The target was the transcription regulator PadR N-terminal domain-containing protein from the Terrabacteria group.

Target sequence: MVRPGHWGVRARVERFSEPALLLLLRERPAHGYELLEALPPLTGEARVDMGNLYRVLRALEEDGLVTSRWEAGEPGPAKRTYELTTAGRRLLDEWAAALRRSRDHIDTFLDRFEGR

Starting minibinder: GLEEFFEEQLRALREGRVTVENIARLARVFRELIRAKAERGESEEEIEDLEDVAEIKLNSFYHRVKKGKYIELDRDEVNFLEDLYEAL

The predicted pose of the binder on its target:
Amino acid sequence: MVRPGHWGVRARVERFSEPALLLLLRERPAHGYELLEALPPLTGEARVDMGNLYRVLRALEEDGLVTSRWEAGEPGPAKRTYELTTAGRRLLDEWAAALRRSRDHIDTFLDRFEGR
Amino acid sequence: GLEEFFEEQLRALREGRVTVENIARLARVFRELIRAKAERGESEEEIEDLEDVAEIKLNSFYHRVKKGKYIELDRDEVNFLEDLYEAL
Repeated sequence: MVRPGHWGVRARVERFSEPALLLLLRERPAHGYELLEALPPLTGEARVDMGNLYRVLRALEEDGLVTSRWEAGEPGPAKRTYELTTAGRRLLDEWAAALRRSRDHIDTFLDRFEGR
Repeated sequence: GLEEFFEEQLRALREGRVTVENIARLARVFRELIRAKAERGESEEEIEDLEDVAEIKLNSFYHRVKKGKYIELDRDEVNFLEDLYEAL
């Protein structure tokens, strides 16, 4: 959803954290802190709200899209490892298809703006 | 006690005297404090939120220290740790 600001416009996909997390976990299982560090470059946001990250991960797990387990942290703090499920992979494929359609619509808009 | 130990570990973090061992000990203290809060009948969902946020943040600190970066907590990080402690 695109929303004009008082002196800037930011085009962004609403709720992009969910498909971004699924994509990161398709690449490999990951800990929460690794996901926290990897999201800003992928989403274009400057920083990630940690409470929001946990709540998204928990919702994904409740919906069967990811799984997690605790790992002893010796050395270091205990940590949770997240993994993508088969259902999560299917949802990510649907996201990719939807994003391609959005890209095509954006291209059509910009071509027309440029007079093509 | 536990409270004194936590405050000593937090002070070390604020003063830049940070080791991976200090962070691991702090993580254990947070887990014990969160467990005690749960025993007092706090919301189970709120307890789980505190647990997961603390886990993510403390592991972020742990790996920054392990990579050899010199740690000085910025204001937001100090505020987070103080807020977490006061919620417990």

All structures and binding changes described here came from a model's predictions for each variant and were not measured.

The first variant changed Leu50 to Phe, Val53 to Ile and Asn59 to Gly in the binder's third helix, and it ranked lower than the starting design. Neither could be placed reliably on the target, so no contacts explained the difference. The starting design remained the current lead.

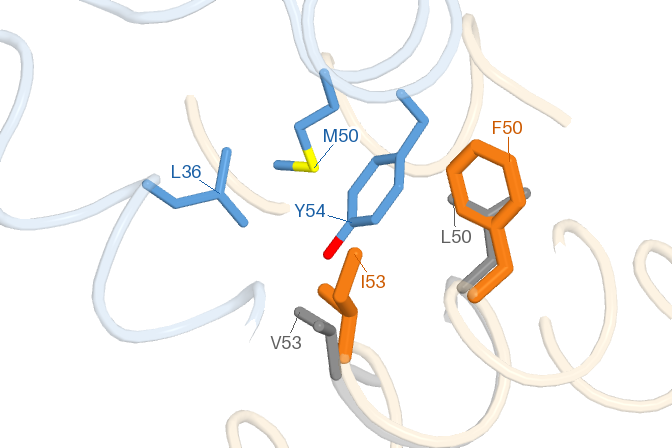
Val53 to Ile and Leu50 to Phe, with the old binder laid onto the new pose, old side chains in gray, new ones in orange, and target Leu36, Met50 and Tyr54 in blue. These views use one predicted model apiece and draw its polar contacts as dashes; only those that persist from model to model count as bonds in the text.

Mutating binder Asn59 to Ala alone weakened predicted binding. The binding position was still uncertain, which left the cause unknown.

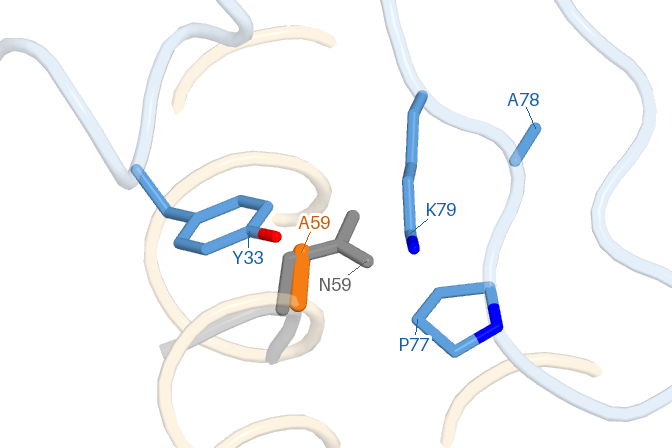
Asn59 to Ala, with target Tyr33, Pro77, Ala78 and Lys79.

With Glu55 to Asn in the binder's third helix, predicted affinity rose. The binder now took a defined position, with Asn55 against Ala78 in the target loop running from Glu74 to Ala78. A shorter, neutral amide probably fitted beside this loop more easily than a carboxylate, which is costly to remove from water. This variant became the current lead.

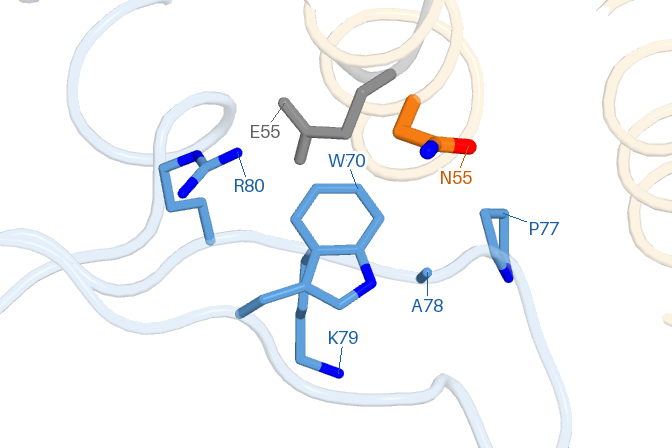
Glu55 to Asn, with target Trp70 and Pro77 through Arg80.

Leu58 to His, Asn59 to Leu and Tyr62 to Trp, all in the same helix, together ranked far lower. In the current lead, all three original residues touched target Pro77. Binder Tyr62 also covered target Pro75 and Gly76, while Asn59 hydrogen bonded to the backbone of target Pro77 and Ala78. The variant had no dependable placement. A leucine side chain cannot make those bonds, but a polar histidine or bulky tryptophan could also have spoiled the fit.

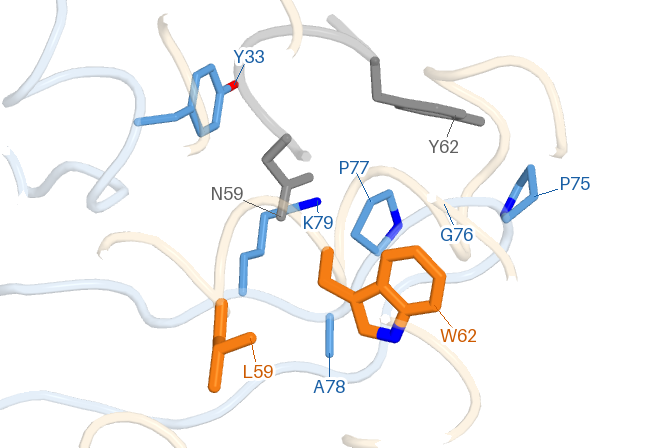
Asn59 to Leu and Tyr62 to Trp, overlaid on the earlier pose, with target Tyr33 and Pro75 through Lys79.

Ala24 to Glu, in the binder's second helix, strengthened predicted binding and was carried forward. Alanine had made no consistent contact, whereas the longer glutamate reached target Pro75. Binder Arg31 also gained a hydrogen bond to the backbone of target Gly76, and binder Asp76 a salt bridge with target Arg47. The benefit may have come partly from a fuller grip on the loop.

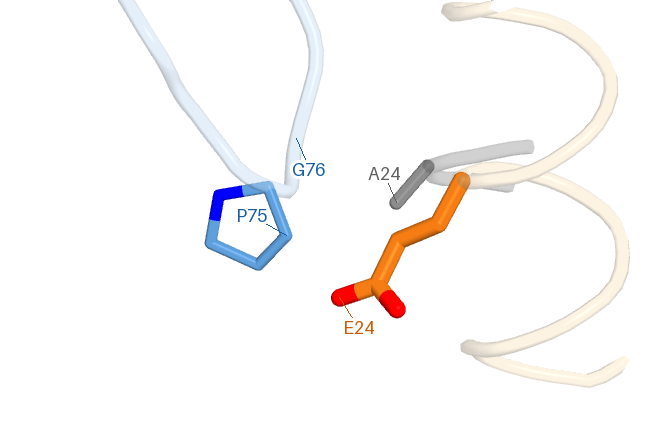
Ala24 to Glu, with target Pro75 and Gly76.

When binder Asn59 to Ala was tried on this lead, predicted affinity fell sharply. The asparagine had rested against target Tyr33 and Pro77 and hydrogen bonded to the Ala78 backbone. With alanine, the binder's position became uncertain, suggesting that the amide helped anchor it.

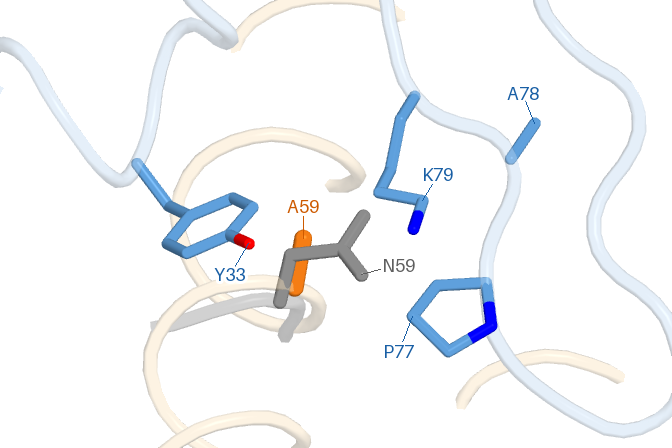
Asn59 to Ala, shown beside target Tyr33, Pro77, Ala78 and Lys79.

A variant combining Phe5 to Ala in the binder's first helix with Glu45 to Arg and Lys57 to Leu in the third ranked higher. Glu45 had paired with target Arg58 while lying near the like-charged target Glu62. Arg45 reversed this, pairing with Glu62 and lying against Arg58, which gained a salt bridge with binder Glu48. Leu57 kept the lysine's contact with target Met50 and plausibly suited that nonpolar side chain better. Position 5 had no regular partner before or after. All three mutations were kept, their separate contributions unknown.

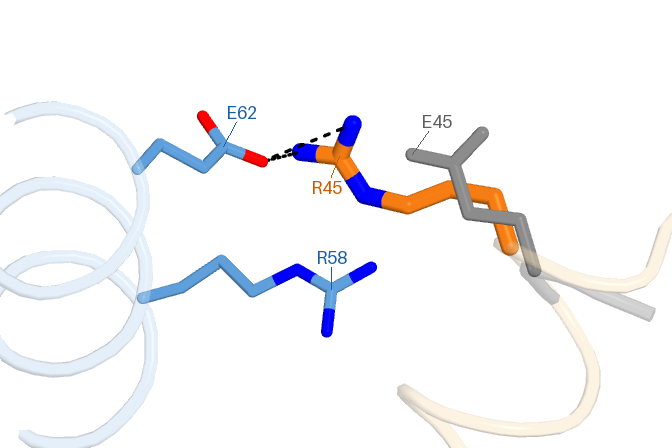
Glu45 to Arg, with target Arg58 and Glu62.

Ile23 to Leu in the binder's second helix, together with Leu58 to Thr in the third, made predicted binding much weaker. Both original residues had touched target Pro77, and the variant could not be docked with confidence. Altered branching at 23, a smaller and more polar residue at 58, or both may have disturbed the hydrophobic seat for the proline ring.

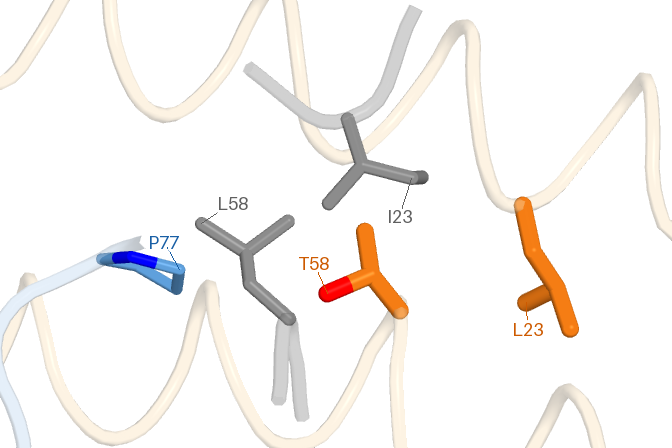
Leu58 to Thr and Ile23 to Leu, with target Pro77.

The third-helix mutations Glu51 to Asp, Asn55 to Leu and Leu57 to Phe gave much lower predicted affinity. The shorter Asp51 lost contact with target Trp70, Leu55 met Trp70 instead of target Ala78, and Phe57 stayed on target Met50. Binder Asp52 also reached Trp70 and binder Ser60 bonded to target Glu37, but Ile23, Glu24 and Arg31 all lost their hold on the target loop. The new contacts apparently could not make up for a disengaged second helix.

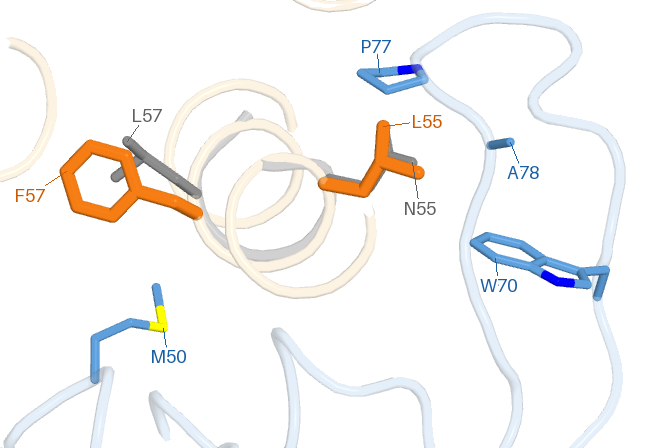
Asn55 to Leu and Leu57 to Phe, with target Met50, Trp70, Pro77 and Ala78.

Changing binder Arg31 to Lys in the second helix, with Asp49 to Tyr and Asp52 to Tyr in the third, lowered predicted affinity. The aspartates had formed salt bridges with target Arg58 and Arg80, respectively, and both had hydrogen bonded to target Tyr54. The tyrosines still touched Tyr54 but made none of those bonds, and Lys31 lost the backbone bond to target Gly76. These polar losses probably outweighed the gains, which included a bond from binder Glu48 to Tyr54.

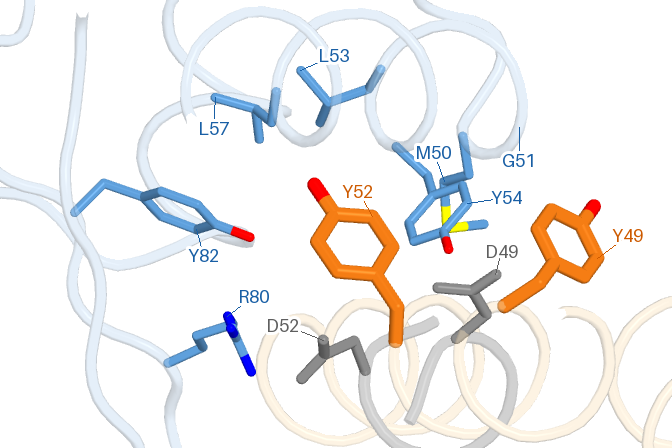
Asp52 to Tyr and Asp49 to Tyr, with target residues including Gly51, Tyr54, Leu57 and Arg80.

Pairing Asp49 to Tyr with His63 to Thr, farther along the binder's third helix, produced a variant that ranked lower. Tyr49 again gave up the bonds to target Arg58 and Tyr54. Thr63 stayed against target Tyr33 but lacked the histidine's hydrogen bond to it. Either loss could have been responsible.

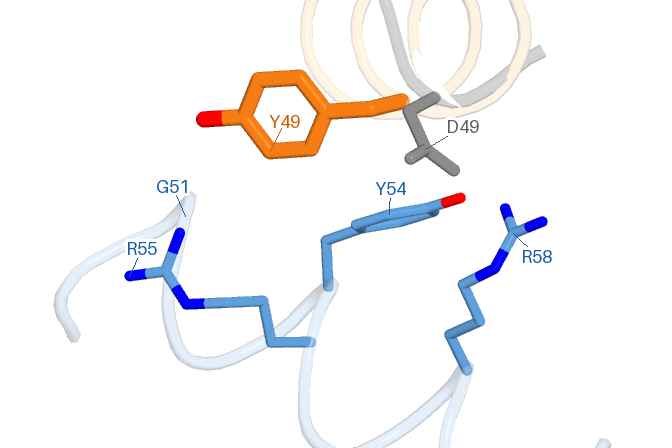
Asp49 to Tyr, with target Gly51, Tyr54, Arg55 and Arg58.

Binder His63 to Lys, on its own, greatly weakened predicted binding. Histidine had offered target Tyr33 both a ring to lean on and a hydrogen bond, and with lysine no clear binding mode remained. A flexible, charged chain seemed a poor substitute for that combination.

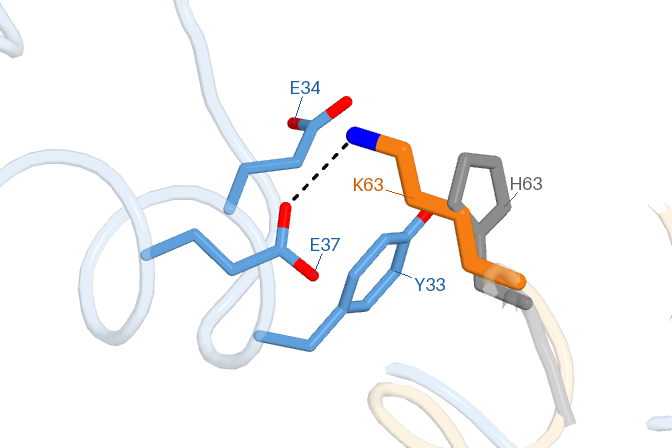
His63 to Lys, with target Tyr33, Glu34 and Glu37.

With Glu24 to Pro in the binder's second helix and Glu51 to Asn and Ile56 to Pro in the third, the design ranked far lower. Glu24 had touched target Pro75, Glu51 had met target Trp70, and Ile56 had sat against target Gly32 and Met50. The variant's placement was unreliable. Proline lacks the backbone hydrogen that a helix uses for bonding, so distortion was a likely cause, though no mutation was tested separately.

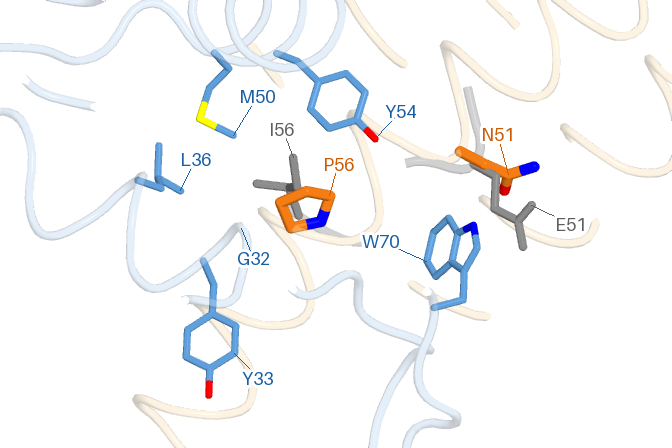
Ile56 to Pro and Glu51 to Asn, with target residues including Gly32, Met50 and Trp70.

Glu51 to Tyr and Lys67 to Arg, both in the binder's third helix, raised predicted affinity. Tyr51 kept the contact with target Trp70, presumably offering it a broader, aromatic surface. Arg67 formed a salt bridge with target Glu37, where lysine had found no lasting partner. Binder Val53 also reached target Met50, and binder Asn55 bonded to the backbone of target Ala78, although binder Glu48 lost its salt bridges with target Arg58 and Arg80. Either mutation or both may have helped, and both entered the current lead.

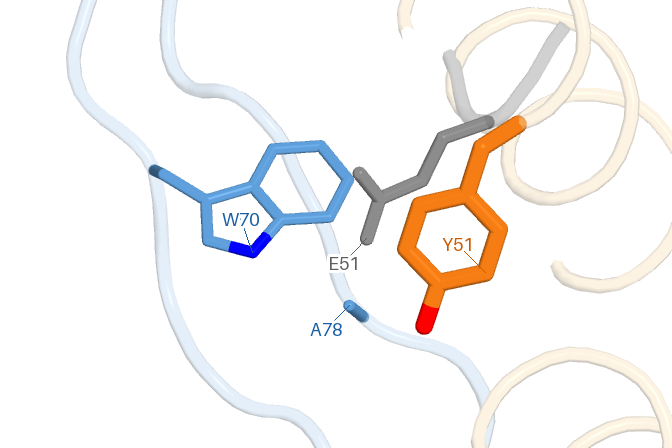
Glu51 to Tyr, with target Trp70 and Ala78.

In this background, binder Asn59 to Ala gave weaker predicted binding. Alanine still touched target Tyr33 but lost Pro77, Lys79 and the bond to the Ala78 backbone. The binder kept a defined position this time, perhaps because the rest of the interface offered more support.

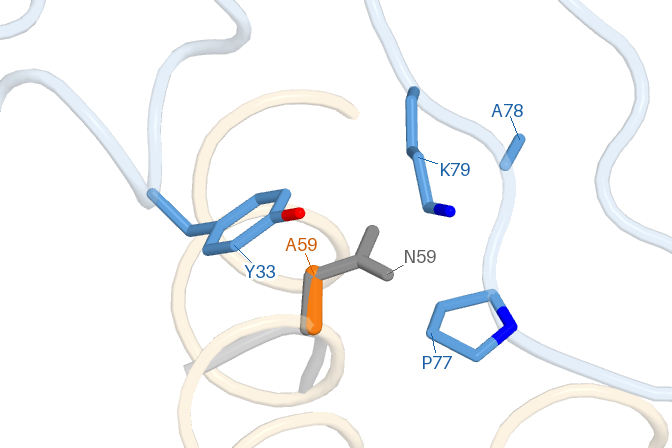
Asn59 to Ala, with target Tyr33 and Pro77 through Lys79.

Gly1 to Ser, at the binder's amino terminus, left predicted affinity about the same. Neither residue consistently met the target, and the mutation was not kept.

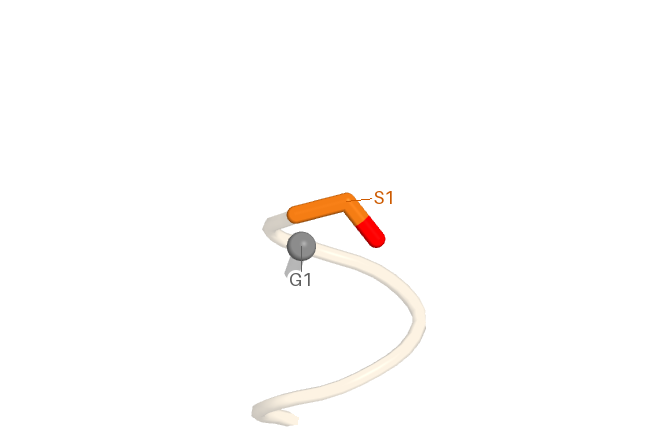
Gly1 to Ser, with no target residue near enough to draw.

Combining Asn22 to Asp in the binder's second helix with Asn59 to Ala made predicted affinity fall steeply. Ala59 again retained only target Tyr33, and binder Leu57 lost target Met50. The larger drop than with Ala59 alone pointed to an added cost from Asp22. Position 22 made no stable target contact in either form, so its own contacts did not explain that cost.

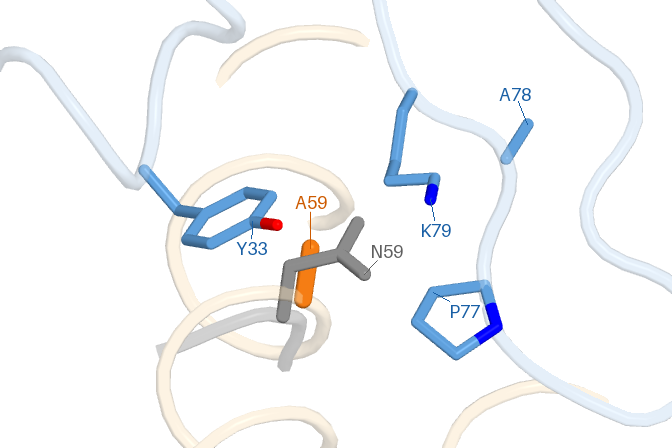
Asn59 to Ala, drawn with target Tyr33, Pro77, Ala78 and Lys79.

The best design overall carried Phe5 to Ala, Ala24 to Glu, Glu45 to Arg, Glu51 to Tyr, Glu55 to Asn, Lys57 to Leu and Lys67 to Arg. It ranked far higher than the start and had a confidently predicted interface.

Final sequence: GLEEAFEEQLRALREGRVTVENIERLARVFRELIRAKAERGESEREIEDLYDVANILLNSFYHRVKRGKYIELDRDEVNFLEDLYEAL

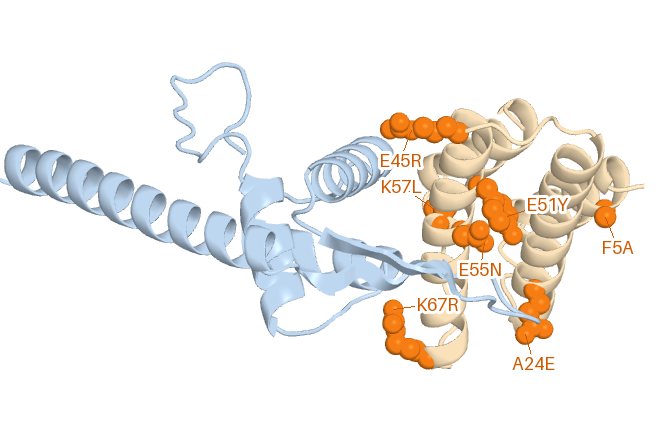
The final complex, with the target in pale blue, the binder in pale orange and side chains that differ from the start as orange spheres.

The predictions favored a binder that held the target's Glu74 to Ala78 loop with two helices. Binder Ile23, Ala27, Leu58 and Tyr62 gave target Pro77 nonpolar and aromatic surfaces, while binder Glu24 reached target Pro75. Binder Arg31, Asn55 and Asn59 hydrogen bonded to the loop's backbone, and Arg31 also paired with target Glu74. Single mutations gave the clearest support for Glu24, for the small neutral amides at 55 and 59, and for His63 against target Tyr33.

Elsewhere, the evidence came from combined mutations and was less certain. The favored binder had aliphatic residues at 53, 56 and 57, along with Phe80, around target Met50, and an aromatic residue at 51 against target Trp70. Its Arg45, Asp49, Asp52 and Arg67 met the opposite charges of target Glu62, Arg58, Arg80 and Glu37, respectively. The predictions argued against replacing binder Asn59, putting lysine at 63, trading those aspartates for tyrosines, reshaping the seat for target Pro77, or introducing proline into the contacting helices.